Student: A tyrosine sits among charged side chains on one helix of the target, a YlxM family DNA-binding protein from Spiroplasma.

Target: MKMWDLSKTNELNLLYDLYGKLLTPKQQKYFSLYLMENFSLQEIANELNVSRSAVHDAISKIINILNTYEEKMQLLAKDIRRKTLYAYYENETEANVEMLIAELRKID

Starting minibinder: EERIERIARMVEKHEEDALESLEKAPKILESLNSLTEGLSPEEIRKRRKTAIKLAIGIVEFNFKKIESALAYFELRE

Predicted complex (target, then binder):
């Protein structure tokens, strides 16, 4: 995996942390082996006694499901925007709570 | 499709509740700000930073409830 692939893997971990509870237990098992245990597709296939092609299709479907939840609810994007606001407001000498509330309302 | 919409509405409710909780705390935060009479500019800035940190904590505590709500939603199916 290249450096940019690692960054993509981190994004998938964040999406899984947010939305993984909405996946079936079998999908959670597939994806945890893929991301957390760093199993290859063939290793997952051997572990679950299925074809490598079935693993590939399952992983692809799970990624699509996670992206679909994020497209609809944007929990990750909103969390990143809120964290950016917090860092700004914690360092801004003229900021106050009313300004922070107004900016938070624009996000949500 | 209907399921994702129900999940999204639940999330929106929790997001609104999180912001509302900050608005329900303004008396505490306003109390900190209203004690600025006679204070130096530096003390006023310190109080504003404290109020901002408290507001962030309140909001994030309630936003974190969304993670639990997602887990609970699956149990209710």
């Amino acid at each position: 995996m290249k450096m940019w692939d690692l960054s993509k893997t981190n994004e998938l971990n964040l999406l899984y942390d947010l939305y993984g509870k909405l996946l079936t237990p079998k999908q959670q098992k597939y994806f945890s082996l893929y991301l957390m245990e760093n199993f290859s597709l063939q290793e997952i296939a051997n572990e679950l006694n299925v074809s490598r092609s079935a693993v590939h299709d399952a992983i692809s479907k799970i990624i699509n499901i996670l992206n679909t939840y994020e497209e609809k609810m944007q929990l990750l994007a909103k969390d990143i925007r809120r964290k950016t606001l917090y860092a700004y407001y914690e360092n801004e000498t003229e900021a106050n709570v009313e300004m922070l509330i107004a900016e938070l309302r624009k996000i949500d | 499709e209907e399921r994702i919409e129900r999940i999204a509405r639940m999330v929106e409710k929790h997001e609104e509740d999180a912001l509302e909780s900050l608005e329900k705390a303004p008396k505490i935060l306003e109390s900190l700000n209203s004690l600025t009479e006679g204070l130096s500019p530096e003390e006023i800035r310190k109080r504003r930073k404290t109020a901002i940190k408290l507001a962030i904590g309140i909001v994030e505590f309630n936003f974190k409830k969304i993670e639990s709500a997602l887990a609970y939603f699956e149990l209710r199916e």

How does the binder meet it?

Tutor: That tyrosine, Y86, touches I56 and E60 on the binder's helix 3. All structures and outcomes here are a model's predictions, plausible but untested. Each step edits the parent, the best design so far. Edited residues are the binder's, and the partners I name are the target's.

Student: Does R3L+F63Q compromise binding relative to the parent?

Tutor: Yes, severely, the model predicts, and no reliable complex emerges. Leucine cannot make R3's hydrogen bond to Y69, and glutamine lacks the ring F63 lays against R82. Either loss could matter.

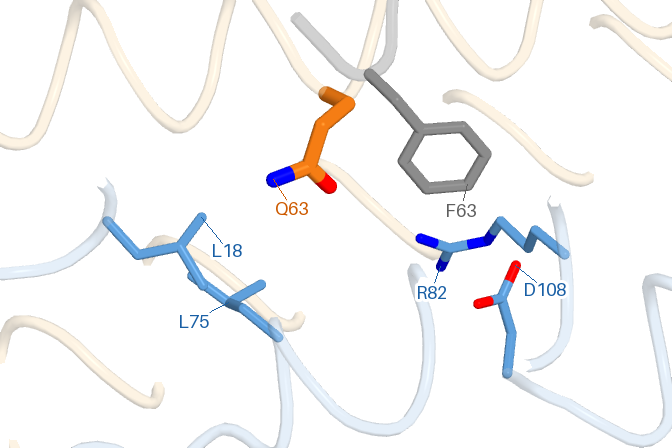
F63Q near target L18, L75 and R82, with the old side chain gray, the new one orange and target residues blue. Dashes in these pictures mark polar contacts in a single prediction; the text counts only contacts that most of the models share.

Student: Is the I56M+E60Y variant predicted to bind weaker than the parent, or stronger?

Tutor: Much weaker, the model predicts, with no dependable placement. In the parent, I56 touches Y86 and E90, while E60 hydrogen-bonds to Y86 and forms salt bridges with R82 and K83. Tyrosine lacks the charge those bridges need.

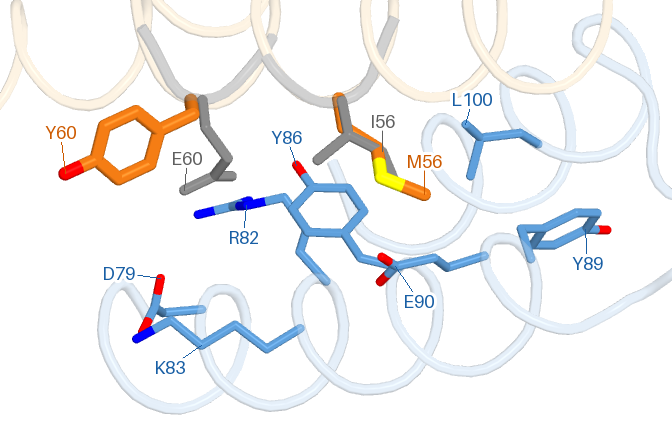
I56M+E60Y among target R82, K83, Y86 and E90.

Student: Is I56W+F63D worth it?

Tutor: Probably not; predicted binding falls sharply and the docking becomes uncertain. Tryptophan may crowd Y86, while aspartate replaces a broad hydrophobic ring with a small charged group.

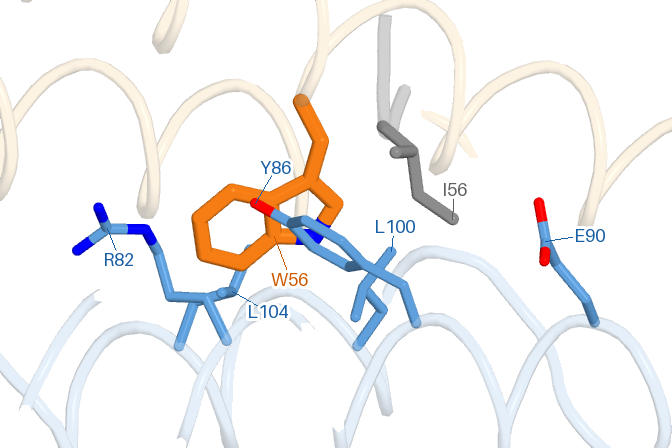
I56W overlaid on the parent's pose, near target Y86, E90 and L100.

Student: Estimate whether E15K+A51Q+E60D+E67Q improves, impairs or maintains binding.

Tutor: It likely impairs it. On helix 1, K15 turns a salt bridge with K78 into a meeting of like charges. The shorter D60 loses R82, K83 and Y86 yet stays near acidic D79. Q67 gains L18 and Q51 only grazes V97, apparently too little compensation.

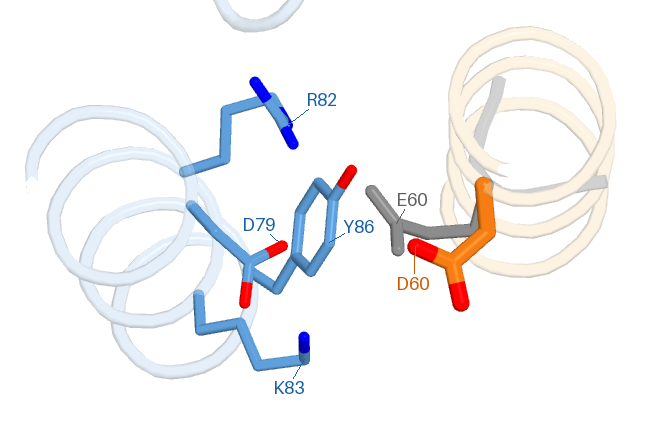
E60D with target D79, R82, K83 and Y86.

Student: Does L19H+R48W+I56D+I66M weaken or strengthen binding?

Tutor: It weakens it greatly in the prediction, leaving no trustworthy arrangement. The edits alter L19 against L104 and R105, I66 against L75, and R48, which brushes T93 and A95. Aspartate at 56 would face acidic E90, a plausible source of repulsion.

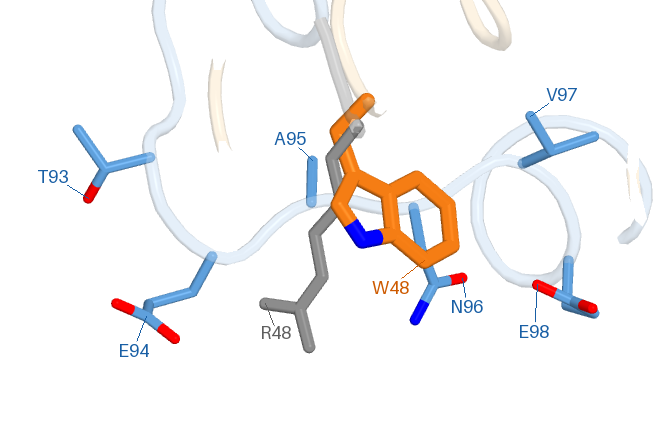
R48W superimposed on the parent's pose, beside target T93, E94 and A95.

Student: Does L22F+A55K compromise binding?

Tutor: Yes, the expected drop is large, and the model cannot settle the binder in place. Binder L22 rests on I101, and A55 on V97. A bigger ring and a long charged chain may fit that hydrophobic patch poorly.

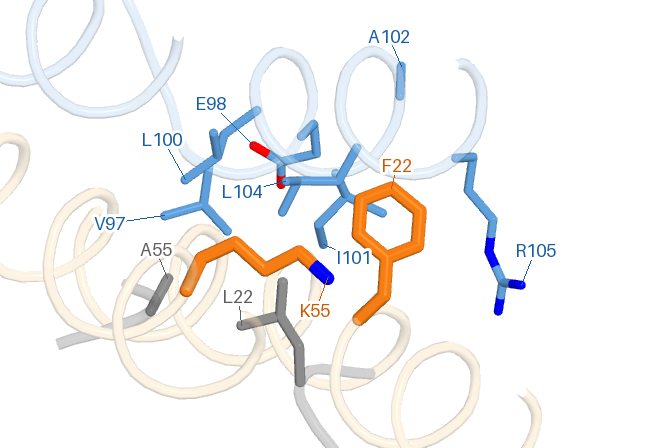
L22F+A55K laid onto the parent's pose, near target V97, L100 and I101.

Student: Would L19V+E20S+I56M+V59L be expected to bind weaker or stronger?

Tutor: Weaker, by the prediction. The smaller V19 keeps R105 but loses L104, and S20 stays marginal. M56 adds Y89 and L59 adds Y86, so touching more residues does not guarantee a better design.

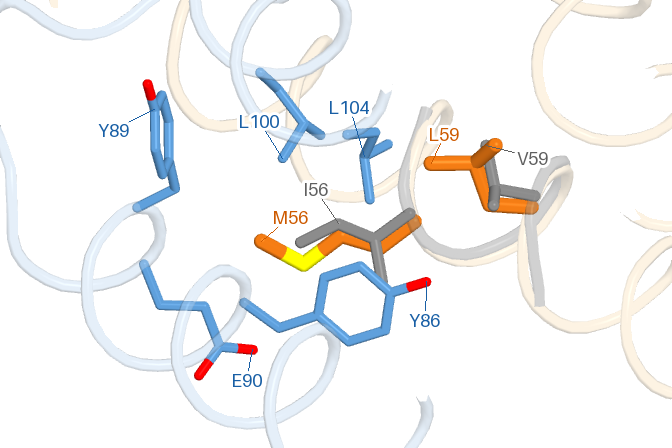
I56M+V59L with target Y86, Y89, E90 and L104.

Student: I'm thinking about L19Q+R45H+I56L+V59M. Worth it?

Tutor: Probably not; binding is predicted to fall. Q19 hydrogen-bonds to D108 but gives up L104. L56 trades E90 for L100, M59 adds R82, and H45 keeps T93. Losing L104 from position 19 echoes the previous step, though neither isolates it.

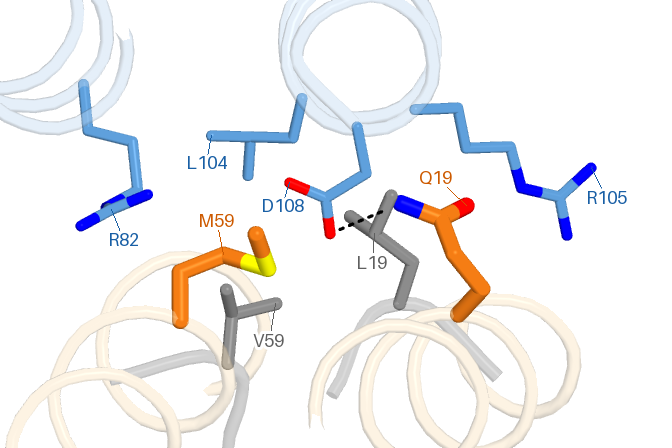
L19Q+V59M near target R82, L104, R105 and D108, with the old binder laid onto the new pose.

Student: Estimate the effect of I4E+E15N+E30K+A55I.

Tutor: It likely impairs binding. E4 still touches Y69 and K72, but with a charged group replacing a hydrophobic one. N15 loses the K78 salt bridge, position 30 remains off the interface, and I55 adds L100 and I101. These contacts single out no cause.

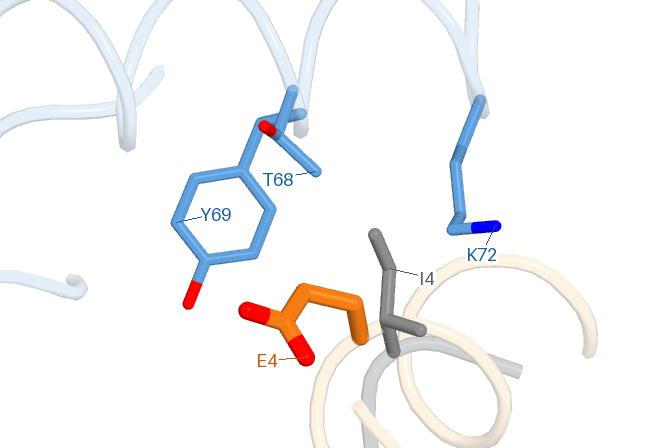
I4E beside target T68, Y69 and K72.

Student: Does R48A+E67K weaken or strengthen binding?

Tutor: It strengthens predicted binding, so this becomes the parent. Alanine trims an arginine that only skimmed T93 and A95. E67 merely brushed K21, whereas K67 lies against L18, perhaps through its long hydrocarbon stem. Binder F63 also shifts onto L18 and D79. The credit belongs to the pair.

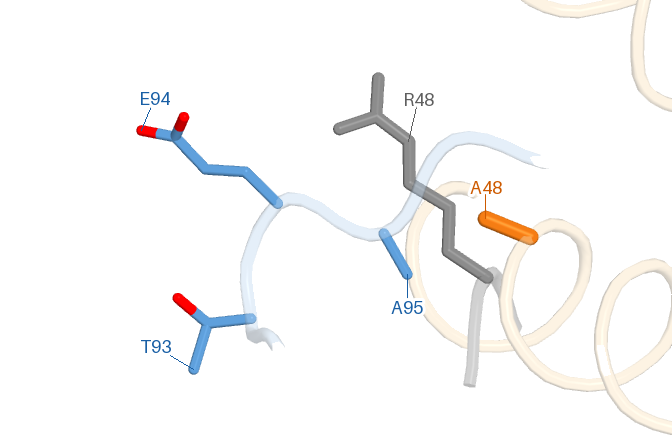
R48A beside target T93, E94 and A95.

Student: Does E15N+L70F+L75P+E77D compromise binding?

Tutor: No, it's a predicted improvement, and all four edits carry forward. At the end of helix 3, L70 made only glancing contacts, but F70 nestles against L18, Y19, L22 and L75, a largely hydrophobic group suited to its ring.

The previously unengaged tail joins in: P75 touches L22, L23 and T24, while D77 hydrogen-bonds to T24 and the backbone of K26. N15 gives up the K78 bridge but removes a like charge beside D108. It also appeared in a losing variant, so its own value is unclear.

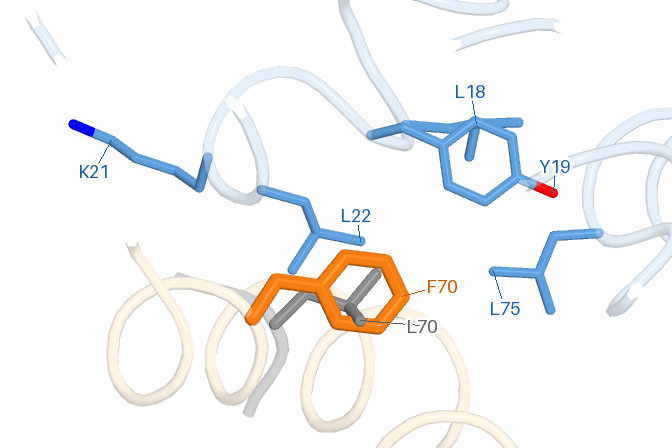
L70F among target L18, Y19, L22 and L75.

Student: Is A8M+A51N predicted to bind weaker or stronger?

Tutor: Weaker, as modelled. M8 keeps M73 but loses K72, and the nearby salt bridge from binder E5 to K72 disappears. N51 sets a polar amide against hydrophobic V97. Alanine may simply fit these spots better.

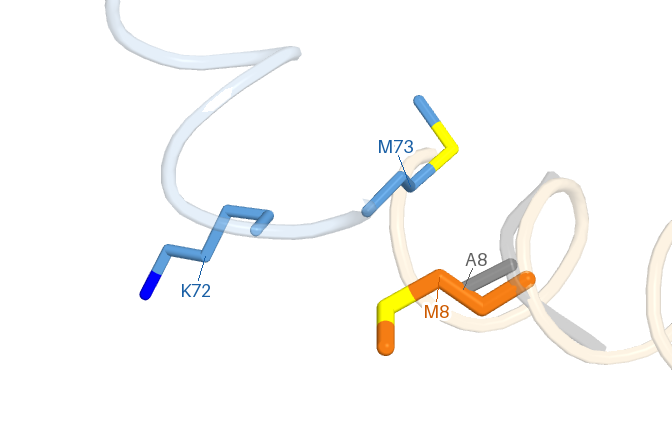
A8M with target K72 and M73.

Student: Is L22I+E74T worth it?

Tutor: Not for binding; little change is expected, so the parent stays. I22 touches I101 just as leucine does. In the tail, T74 exchanges contact with P25 and a hydrogen bond to Q28 for a bond to K21's backbone, possibly an even trade.

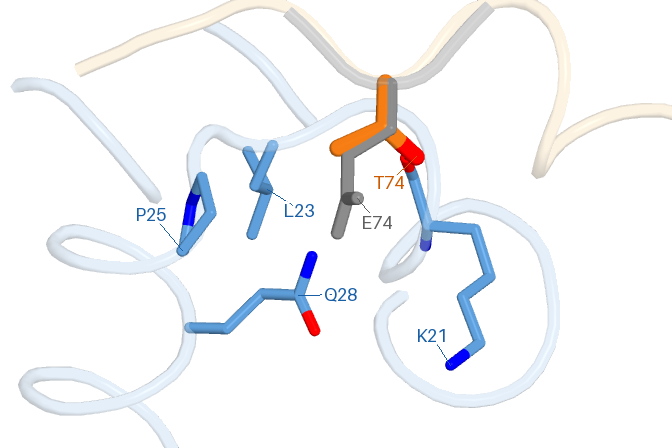
E74T near target K21, P25 and Q28.

Student: Estimate what R3V+E5D+E60F+F63N does to binding.

Tutor: It likely impairs it badly, and no convincing complex forms. V3 cannot hydrogen-bond to Y69, and the shorter D5 may miss K72. F60 can neither pair with K83 nor hydrogen-bond to Y86, and N63 removes the ring lying on L18 and D79.

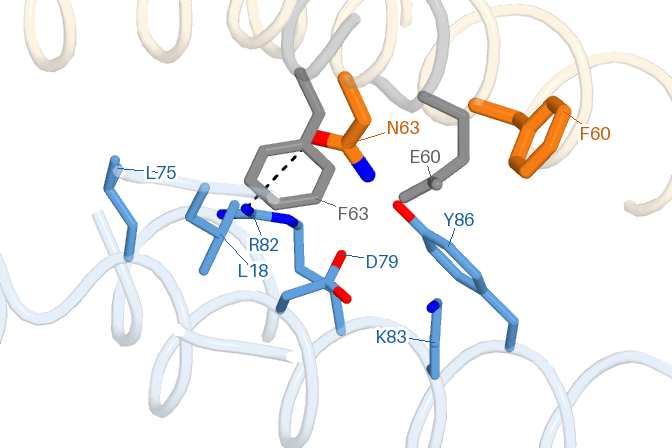
E60F+F63N near target L18, D79, K83 and Y86.

Student: Does I4L+F70Y weaken or strengthen binding?

Tutor: It weakens it considerably, by the model's estimate. L4 retains Y69 and K72. Y70 hydrogen-bonds to L18's backbone and touches K21, but leaves Y19 and L75, while binder F63 and K67 both lose L18. The hydroxyl may pull the ring out of its hydrophobic seat, although I4L could contribute.

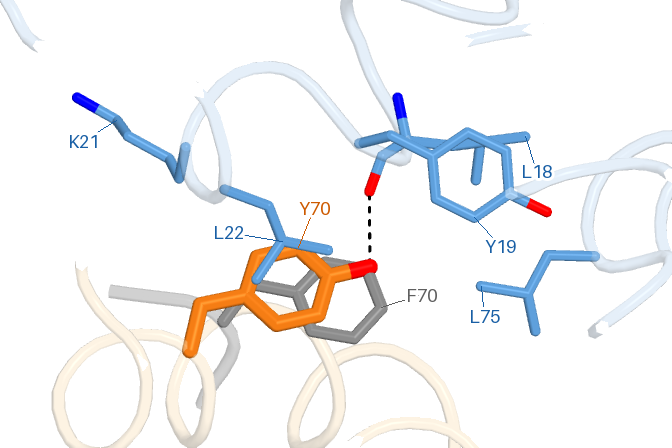
F70Y with target L18, Y19, K21, L22 and L75.

Student: Does A55F+I56R compromise binding?

Tutor: Yes, the predicted loss is large. F55 rests on V97 and I101, and R56 keeps Y86 while forming a salt bridge with E90. However, binder L32 on helix 2 loses V97 and E98, and binder A8 loses M73. The added bulk may disturb the wider fit.

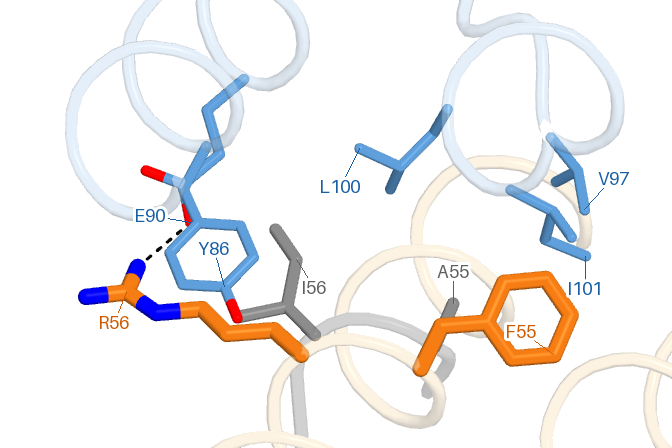
A55F+I56R with target Y86, E90, V97 and I101.

Student: Which design comes out best?

Tutor: The one carrying E15N+R48A+E67K+L70F+L75P+E77D, with a confidently modelled interface and better predicted binding than the start.

Final sequence: EERIERIARMVEKHNEDALESLEKAPKILESLNSLTEGLSPEEIRKRAKTAIKLAIGIVEFNFKKIKSAFAYFEPRD

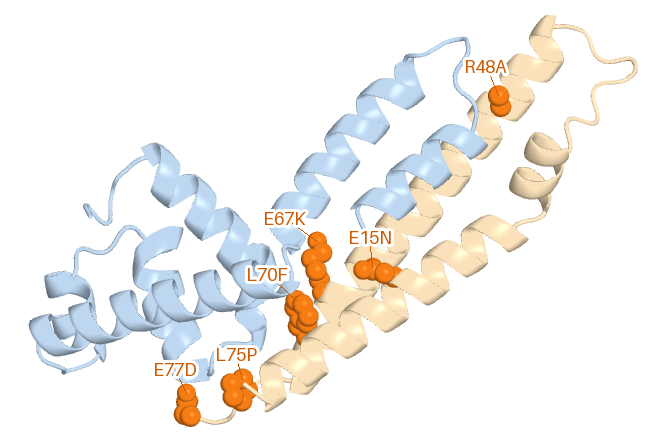
The final complex, with the target pale blue, the binder pale orange and side chains that differ from the start as orange spheres.

Student: So what does this target want from a binder?

Tutor: The predictions favor isoleucine at binder position 56 and glutamate at 60, packing against the target's Y86 and pairing with K83. Around target L18, they favor phenylalanines at 63 and 70 and lysine at 67, with tail residues P75 and D77 engaging the stretch around target T24.

The target's hydrophobic V97 and I101 suit aliphatic partners: alanines at 51 and 55, isoleucine at 52, and leucine or isoleucine at 22. On helix 1, the best design keeps R3, I4, E5 and A8 along target Y69, K72 and M73, and L19 against target R105.

The predictions disfavor bulk at 55, replacing I56 or E60, polar residues at 63 and tyrosine at 70. Every edit comes with others, so these preferences remain inferences.